The binder covers a helical face of a chorismate mutase from Anoxynatronum, along with a neighbouring strand and its flanking loops. This surface mixes methionines and other hydrophobic side chains with amides and charged groups. The binder is a nanobody, and both chains are numbered sequentially, with no antibody scheme.

Target: MNLMSLRGAITVEEDQAEFIDMAMMELMNTLIQQNQLNEDQVVNLIVSATSDLVSRYPSVVVREQLGWNDTAILNVEEKVVIGQLPRCIRVLLTIQTPLTKSELVHVYLREAVKLRPDWQ

Starting nanobody: QVQLQESGGGLVQAGSSLRLACAATGSVSNIASNGWYRQAPGKQRGMVAIIFNNGQAFYADSVKGRFTISRDNAKNTVYLQMNSLKPEDTATYYCHARFFVYRGGDVFTRSYWGQGTQVTVSS

Predicted structure:
Amino acid sequence: MNLMSLRGAITVEEDQAEFIDMAMMELMNTLIQQNQLNEDQVVNLIVSATSDLVSRYPSVVVREQLGWNDTAILNVEEKVVIGQLPRCIRVLLTIQTPLTKSELVHVYLREAVKLRPDWQ
Amino acid sequence: QVQLQESGGGLVQAGSSLRLACAATGSVSNIASNGWYRQAPGKQRGMVAIIFNNGQAFYADSVKGRFTISRDNAKNTVYLQMNSLKPEDTATYYCHARFFVYRGGDVFTRSYWGQGTQVTVSS
């Protein structure tokens, strides 16, 4: 078992609770699927959102839909920077996994693909 | 490339049911999610329902209990069953799909939209 970091990001169409919930579930489901995660592998989850997303803590669906009741979760505000990607949720998971660093699958959904221009 | 074709729209009276279908053709592997969005005249486009590839579904509050999204993987078709239709459900309904794209060992998504199908509910 190795201690690894797993990253993901997604954008939200509008600042409304249901749109935030849907986006966070899409992001988390993809991270889980691509890395074959279960809750007992997750040490903690840090979630950031840009300051234009204020209708909902993204972490709510992690408790209510995924049922991750034992995971330490912190919601933070993303630093405001001129030209930043708007309406963006980012996650950083610290996990225990048999996977190597090169086997981890990081996830960039919707407009968050723009955070990785080096891969274009 | 993926193409999405909606069907099943029409004019119905309040209280009626309709079933929308969205057939996907082309390179249809690696689906991430399917959804239905709607746009009424003078309103912004809004999410109606989304279904993820693991079968989980989400609904707008305005349609919960009345609408059901489902997917037939063998036919590459997603459905929206719309029951107890109300005049406020009148809109153009758009099918939406996201597919995974793998680059450099990481995953991204790409979106596709249908042309839309009109649903009109008269009182």

All structures and binding effects here are computed estimates that only experiments could confirm. Each step mutates the template, meaning the best nanobody so far.

## Step 1: F100L

Problem: In CDR3, F100 rests against target T30. Does F100L push predicted affinity up or down?

Solution: Down, sharply, with no reliable pose. Leucine offers less surface than the ring, but that one contact hardly explains such a drop. The template stays.

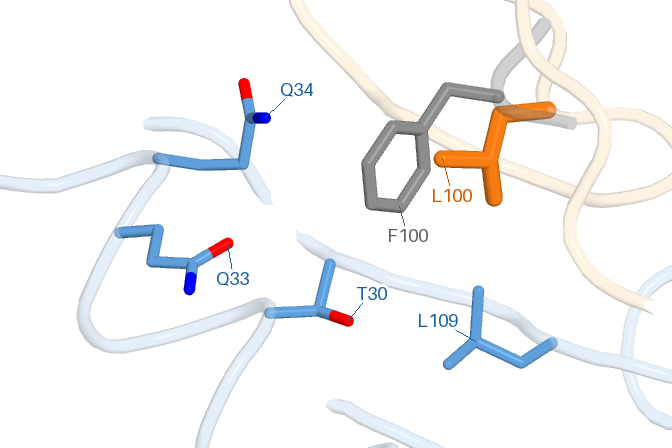
F100L near target T30, Q33, Q34 and L109, with the old side chain gray, the new one orange and target residues blue. Each close-up shows one of several predicted models, with close polar atoms joined by dashes; some don't hold up in repeat predictions, and the text doesn't count them.

## Step 2: F108A

Problem: CDR3's F108 packs against target Y108, V113, R116 and W119. Should F108A be considered a gain-of-binding variant?

Solution: Yes, a large predicted gain, and it becomes the template. Alanine only grazes target Y108, L109, V113 and W119. The ring may have crowded this patch, keeping the loop from settling.

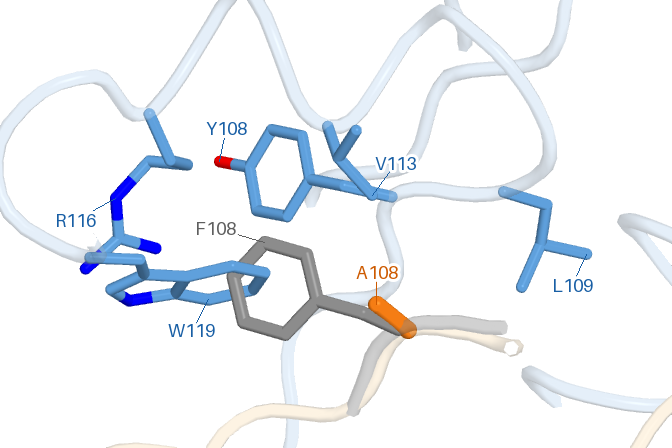
F108A with target Y108, V113, R116 and W119.

## Step 3: Q56N+R98Y

Problem: CDR2's Q56 hydrogen-bonds to target N29. CDR3's R98 forms a salt bridge with target E26, close to the like-charged R110. What is Q56N+R98Y likely to do to binding?

Solution: Likely diminish it greatly, so the template stands. No credible pose emerges. Tyrosine cannot form the salt bridge, a possible cause, though neither mutation is isolated.

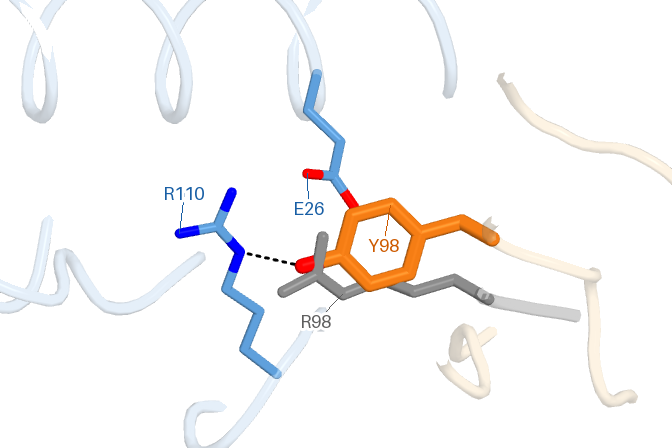
R98Y with target E26 and R110.

## Step 4: F52Y+Y102A

Problem: CDR2's F52 lies on target M25 and E26, while CDR3's Y102 packs and hydrogen-bonds with target Q34. Is F52Y+Y102A a tighter or looser binder than the template?

Solution: Far looser in the prediction, and dropped. Its placement is uncertain. The added hydroxyl may fit poorly, and alanine gives up tyrosine's reach; either could matter.

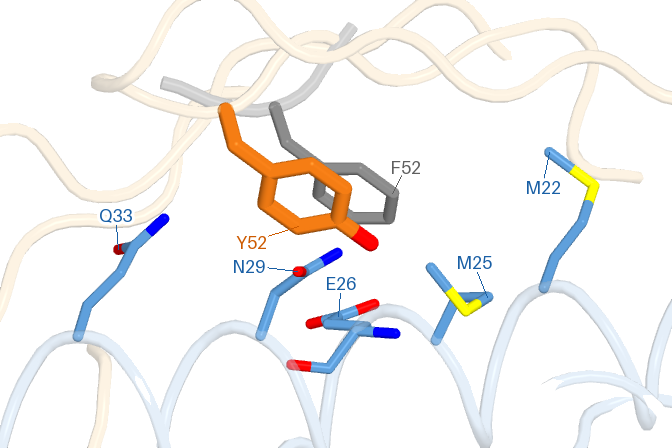
F52Y with target M22, M25, E26 and N29.

## Step 5: N53A+T109D

Problem: CDR2's N53 hydrogen-bonds to target Q33, and CDR3's T109 touches target L109. Characterise the effect of N53A+T109D.

Solution: Strongly unfavourable for predicted binding, so neither is kept. The complex has no dependable pose. Losing an amide or putting a charge beside leucine could be responsible.

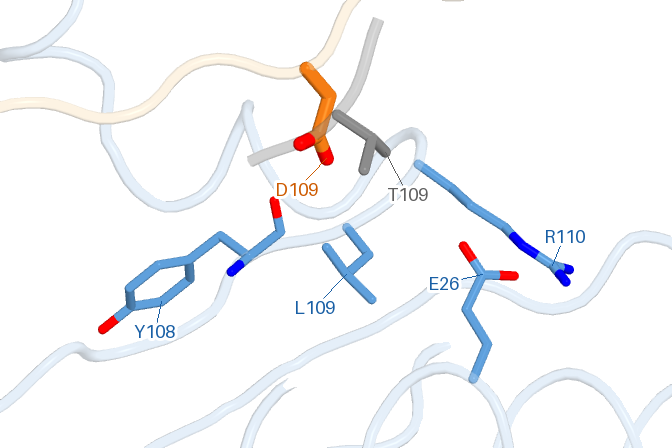
T109D overlaid on the earlier pose, with target E26, L109 and R110.

## Step 6: N54G+G105N+A108F

Problem: CDR2's N54 skims target N29. In CDR3, G105 brushes target L104 and V105, and A108 grazes the patch around target W119. Which binds more tightly, N54G+G105N+A108F or the template?

Solution: The template, by a wide computed margin. The variant finds no convincing pose. Restoring the ring removed in step 2 plausibly contributes, though the other mutations may too.

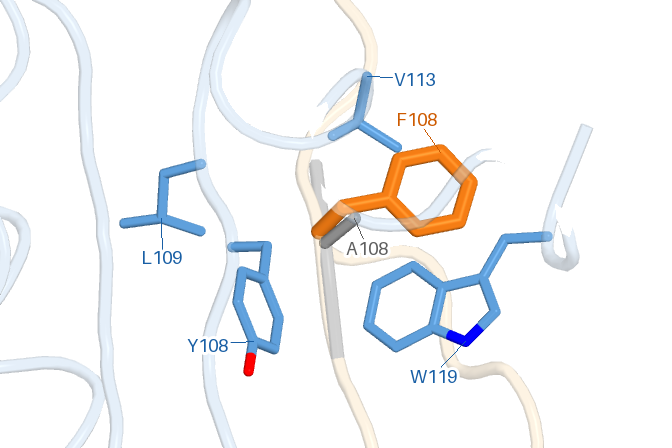
A108F with target Y108, L109, V113 and W119.

## Step 7: G105N+D106P+V107A

Problem: Beside G105, binder D106 forms a salt bridge with target R116 and hydrogen-bonds to the target's H106 backbone. Binder V107 packs against target Q34, V105 and V107, and pairs backbones with target H106 and Y108. Does G105N+D106P+V107A move affinity up or down?

Solution: Far down, the model suggests, and the template remains. No pose is trustworthy. Proline lacks both the charge and a backbone NH, so it could disrupt this strand-like pairing, but three residues change together.

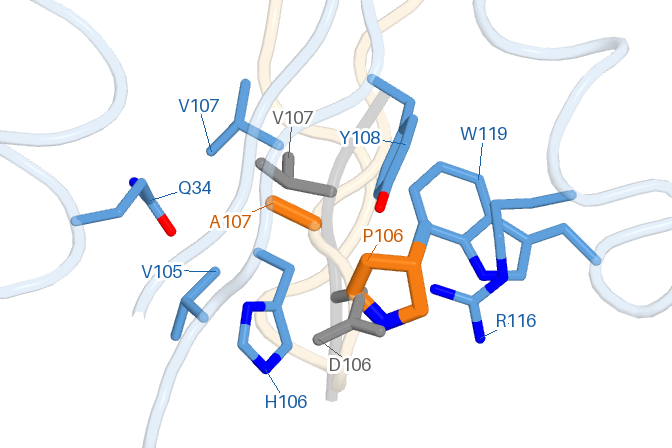
V107A and D106P with target Q34, H106, Y108 and R116.

## Step 8: F52L+N54G+T109S

Problem: Binder F52 contacts target M25 and E26, binder N54 skims target N29, and binder T109 touches target L109. Is F52L+N54G+T109S a gain-of-binding variant?

Solution: Yes, it gains predicted binding and becomes the template. L52 keeps the ring's partners, G54 still skims target N29, and S109 hydrogen-bonds to the target's R110 backbone. Binder A108 now packs against target V113, while binder F58 leaves target M25. Smaller residues may ease the fit, though none earns individual credit.

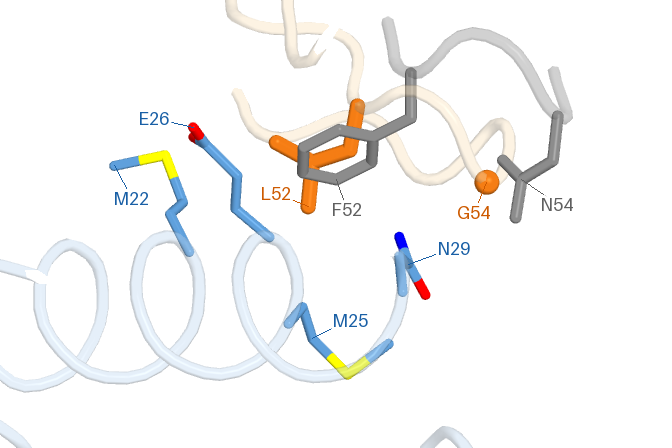
F52L and N54G with target M22, M25, E26 and N29.

## Step 9: V107A

Problem: Binder V107 packs against target Q34 and V105 while pairing with the target strand. What should V107A do to binding?

Solution: Likely diminish it severely, so valine stays. The backbone hydrogen bonds to target H106 and Y108 survive, but both packing contacts vanish. Backbone pairing apparently needs hydrophobic support here.

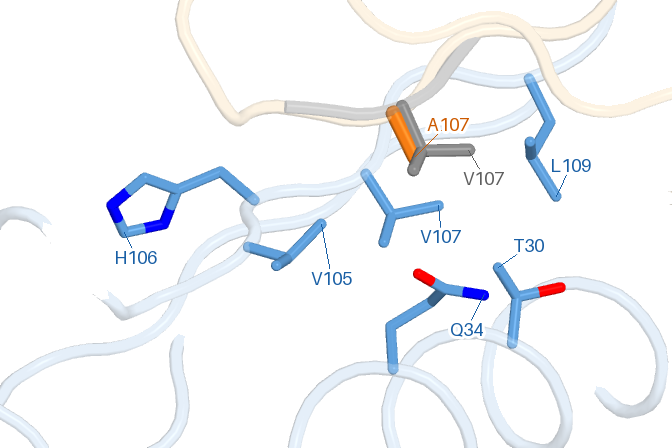
V107A with target Q34, V105, H106 and V107.

## Step 10: N53D+G105D

Problem: Binder N53 now hydrogen-bonds to target N29 and Q33, and binder G105 lightly meets target L104 and V105. Is N53D+G105D tighter or looser?

Solution: Much looser, as modelled, and set aside. No clear pose forms. Aspartate loses asparagine's hydrogen-bond donor, and replacing glycine restricts the loop; either may hurt.

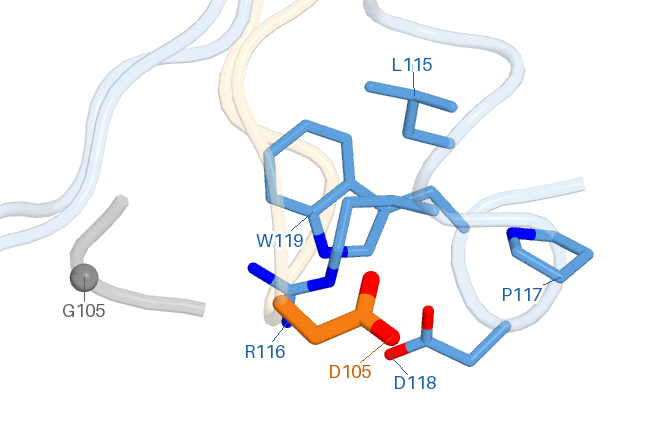
G105D overlaid on the earlier pose, with target R116, D118 and W119.

## Step 11: V107I+S109N

Problem: Binder V107 sits against target Q34 and V105, and binder S109 bonds to the target's R110 backbone. How would you characterise V107I+S109N?

Solution: Unfavourable: predicted binding suffers, and the template holds. I107 keeps valine's contacts, while N109 keeps the backbone bond and adds target E26 and L109. However, binder M47 loses target M22 and binder N53 loses target Q33. The larger residues may shift the whole nanobody.

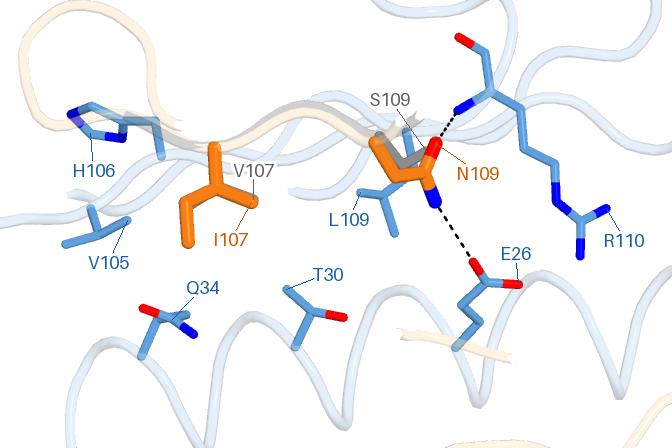
V107I and S109N with target E26, Q34, V105, L109 and R110.

## Step 12: S33R+L52H+R98D

Problem: CDR1's S33 just reaches target E26, binder L52 packs against target M25 and E26, and binder R98 lies against target R110. Which binds more tightly, S33R+L52H+R98D or the template?

Solution: The template is predicted to, by far. The variant has no settled pose. Aspartate might suit target R110 yet repel nearby E26, and the other two mutations could disturb packing.

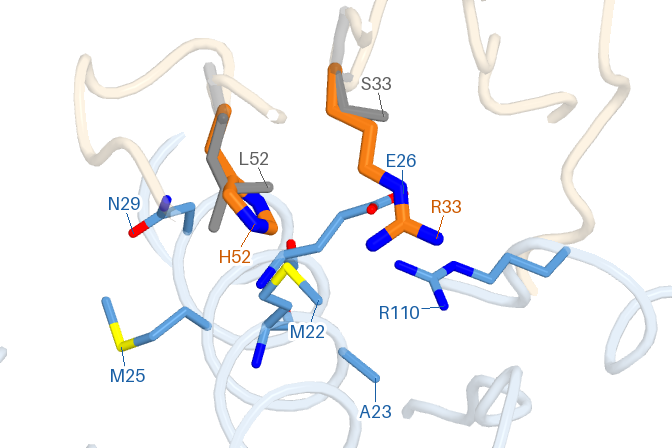
L52H and S33R overlaid on the earlier pose, with target M25, E26 and R110.

## Step 13: N53F+D106L+S109A

Problem: Three polar binder residues hold the target: N53 at N29 and Q33, D106 at H106 and R116, and S109 at R110. Does N53F+D106L+S109A raise or lower affinity?

Solution: It lowers predicted affinity steeply and is discarded. F53 packs against target Q33, L106 against target H106, Y108, R116 and W119, and A109 makes only faint contact. Packing seemingly cannot replace the lost hydrogen bonds and salt bridge.

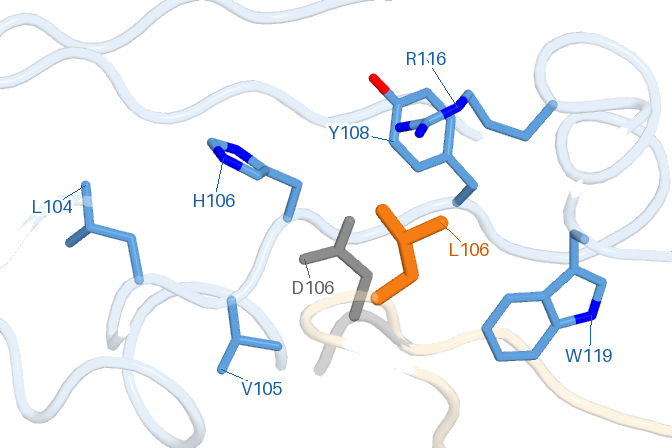
D106L with target H106, Y108, R116 and W119.

## Step 14: Y102F

Problem: Binder Y102 now only brushes target Q34. Does Y102F count as a gain-of-binding variant?

Solution: No, it loses predicted binding, so tyrosine stays. F102 brushes the same residue, leaving no local explanation. Elsewhere, binder M47 and A108 lose their packing on the target, hinting at a shifted pose.

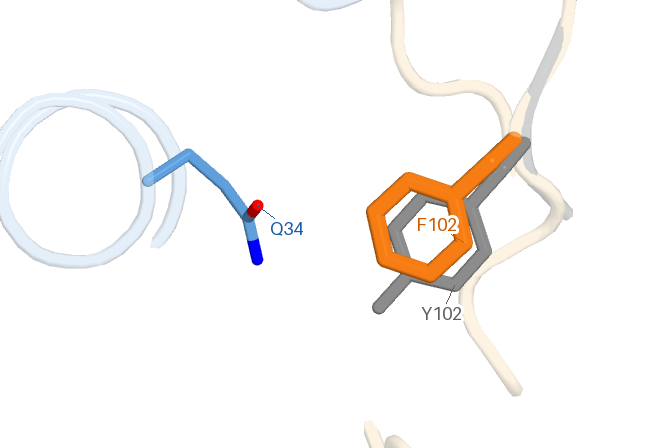
Y102F with target Q34.

## Step 15: L52R+D106E

Problem: Binder L52 rests on target M25 and E26, and binder D106 bridges to target R116. What is L52R+D106E expected to do to binding?

Solution: Likely weaken it greatly, leaving the template unchanged. The pose is unresolved. Arginine may be too bulky and polar beside methionine, or glutamate too long for aspartate's bonds.

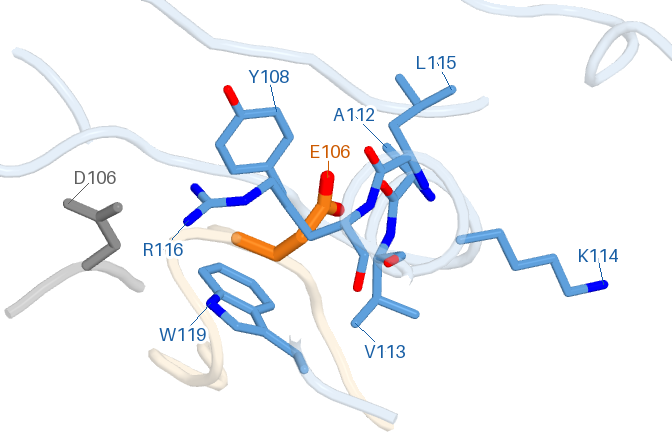
D106E overlaid on the earlier pose, with target Y108, R116 and W119.

## Step 16: L52Y

Problem: Binder L52 covers target M25 and E26. Is L52Y alone tighter or looser than the template?

Solution: Far looser by prediction, so leucine remains. No reliable pose appears. Since phenylalanine was accommodated earlier, tyrosine's hydroxyl is the likelier obstacle, consistent with step 4.

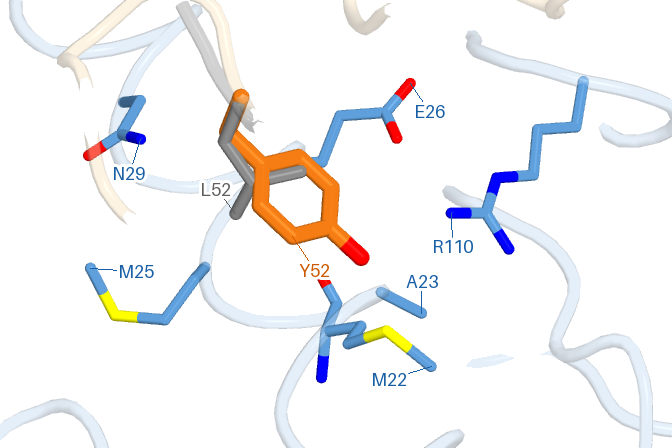
L52Y overlaid on the earlier pose, with target M22, M25 and E26.

## Step 17: L52K+N53L+D106N

Problem: Binder L52 contacts target M25 and E26, binder N53 bonds to target N29 and Q33, and binder D106 to target H106 and R116. Characterise L52K+N53L+D106N.

Solution: Very unfavourable for computed binding, and not retained. The model cannot place it with confidence. Hydrophobic packing, amide bonds and a salt bridge are all at risk, so the cause is unclear.

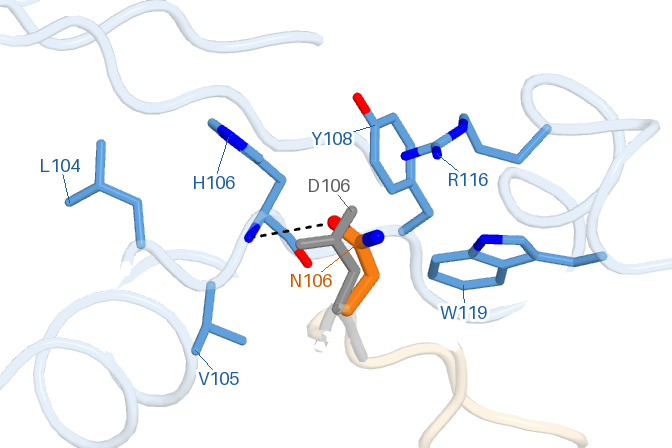
D106N with target H106, R116 and W119.

## Step 18: Q56N+F100L

Problem: Binder Q56 touches target M25 and hydrogen-bonds to target N29, while binder F100 packs against target T30 and L109. Which binds more tightly, Q56N+F100L or the template?

Solution: The variant is predicted to, and it becomes the template. N56 bonds to target N29 and Q65, and L100 keeps target T30. Binder R103 gains a bond to the target's W119 backbone. Both mutations appeared in poorer variants earlier, so their value probably depends on each other or on the intervening changes.

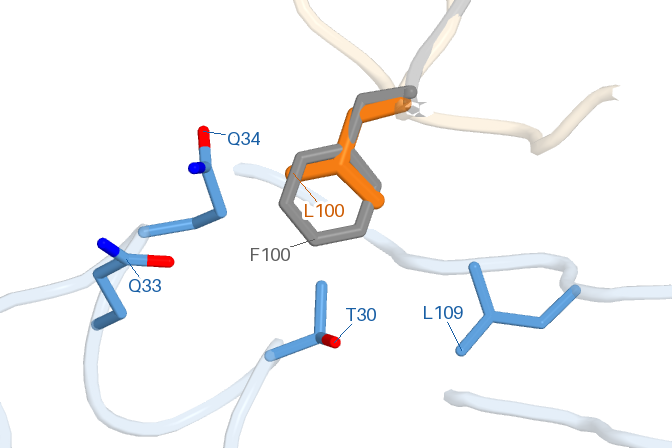
F100L with target T30, Q33, Q34 and L109.

## What the target wants

The best design carries F52L+N54G+Q56N+F100L+F108A+T109S. It has a confidently modelled interface and is predicted to bind far better than the start.

Final nanobody: QVQLQESGGGLVQAGSSLRLACAATGSVSNIASNGWYRQAPGKQRGMVAIILNGGNAFYADSVKGRFTISRDNAKNTVYLQMNSLKPEDTATYYCHARFLVYRGGDVASRSYWGQGTQVTVSS

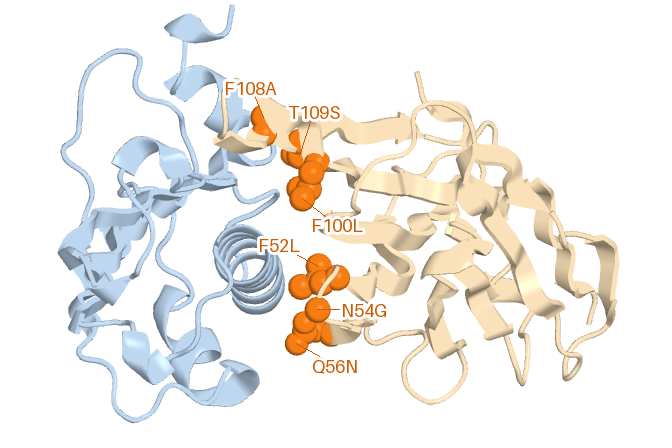
The final complex, with the target pale blue, the binder pale orange and the changed side chains as orange spheres.

Along the target strand, the predictions favor CDR3 backbone pairing supported by valine at binder position 107. Beside it, they favor aspartate at 106 for target R116, a small alanine at 108, and serine at 109 for the target's R110 backbone.

On the helical face, they favor hydrophobic binder residues M47, I50, L52 and F58 over target M22 and M25, and amides at binder 53 and 56 around target N29. Binder R98 pairs with target E26, L100 covers target T30, and Y102 meets target Q34. Several of these preferences rest only on combined mutations.

The clearest things to avoid, by prediction, are tyrosine at binder 52, phenylalanine at 102 or 108, and alanine at 107. Variants that introduce new charges or trade polar anchors for hydrophobic bulk also fare poorly.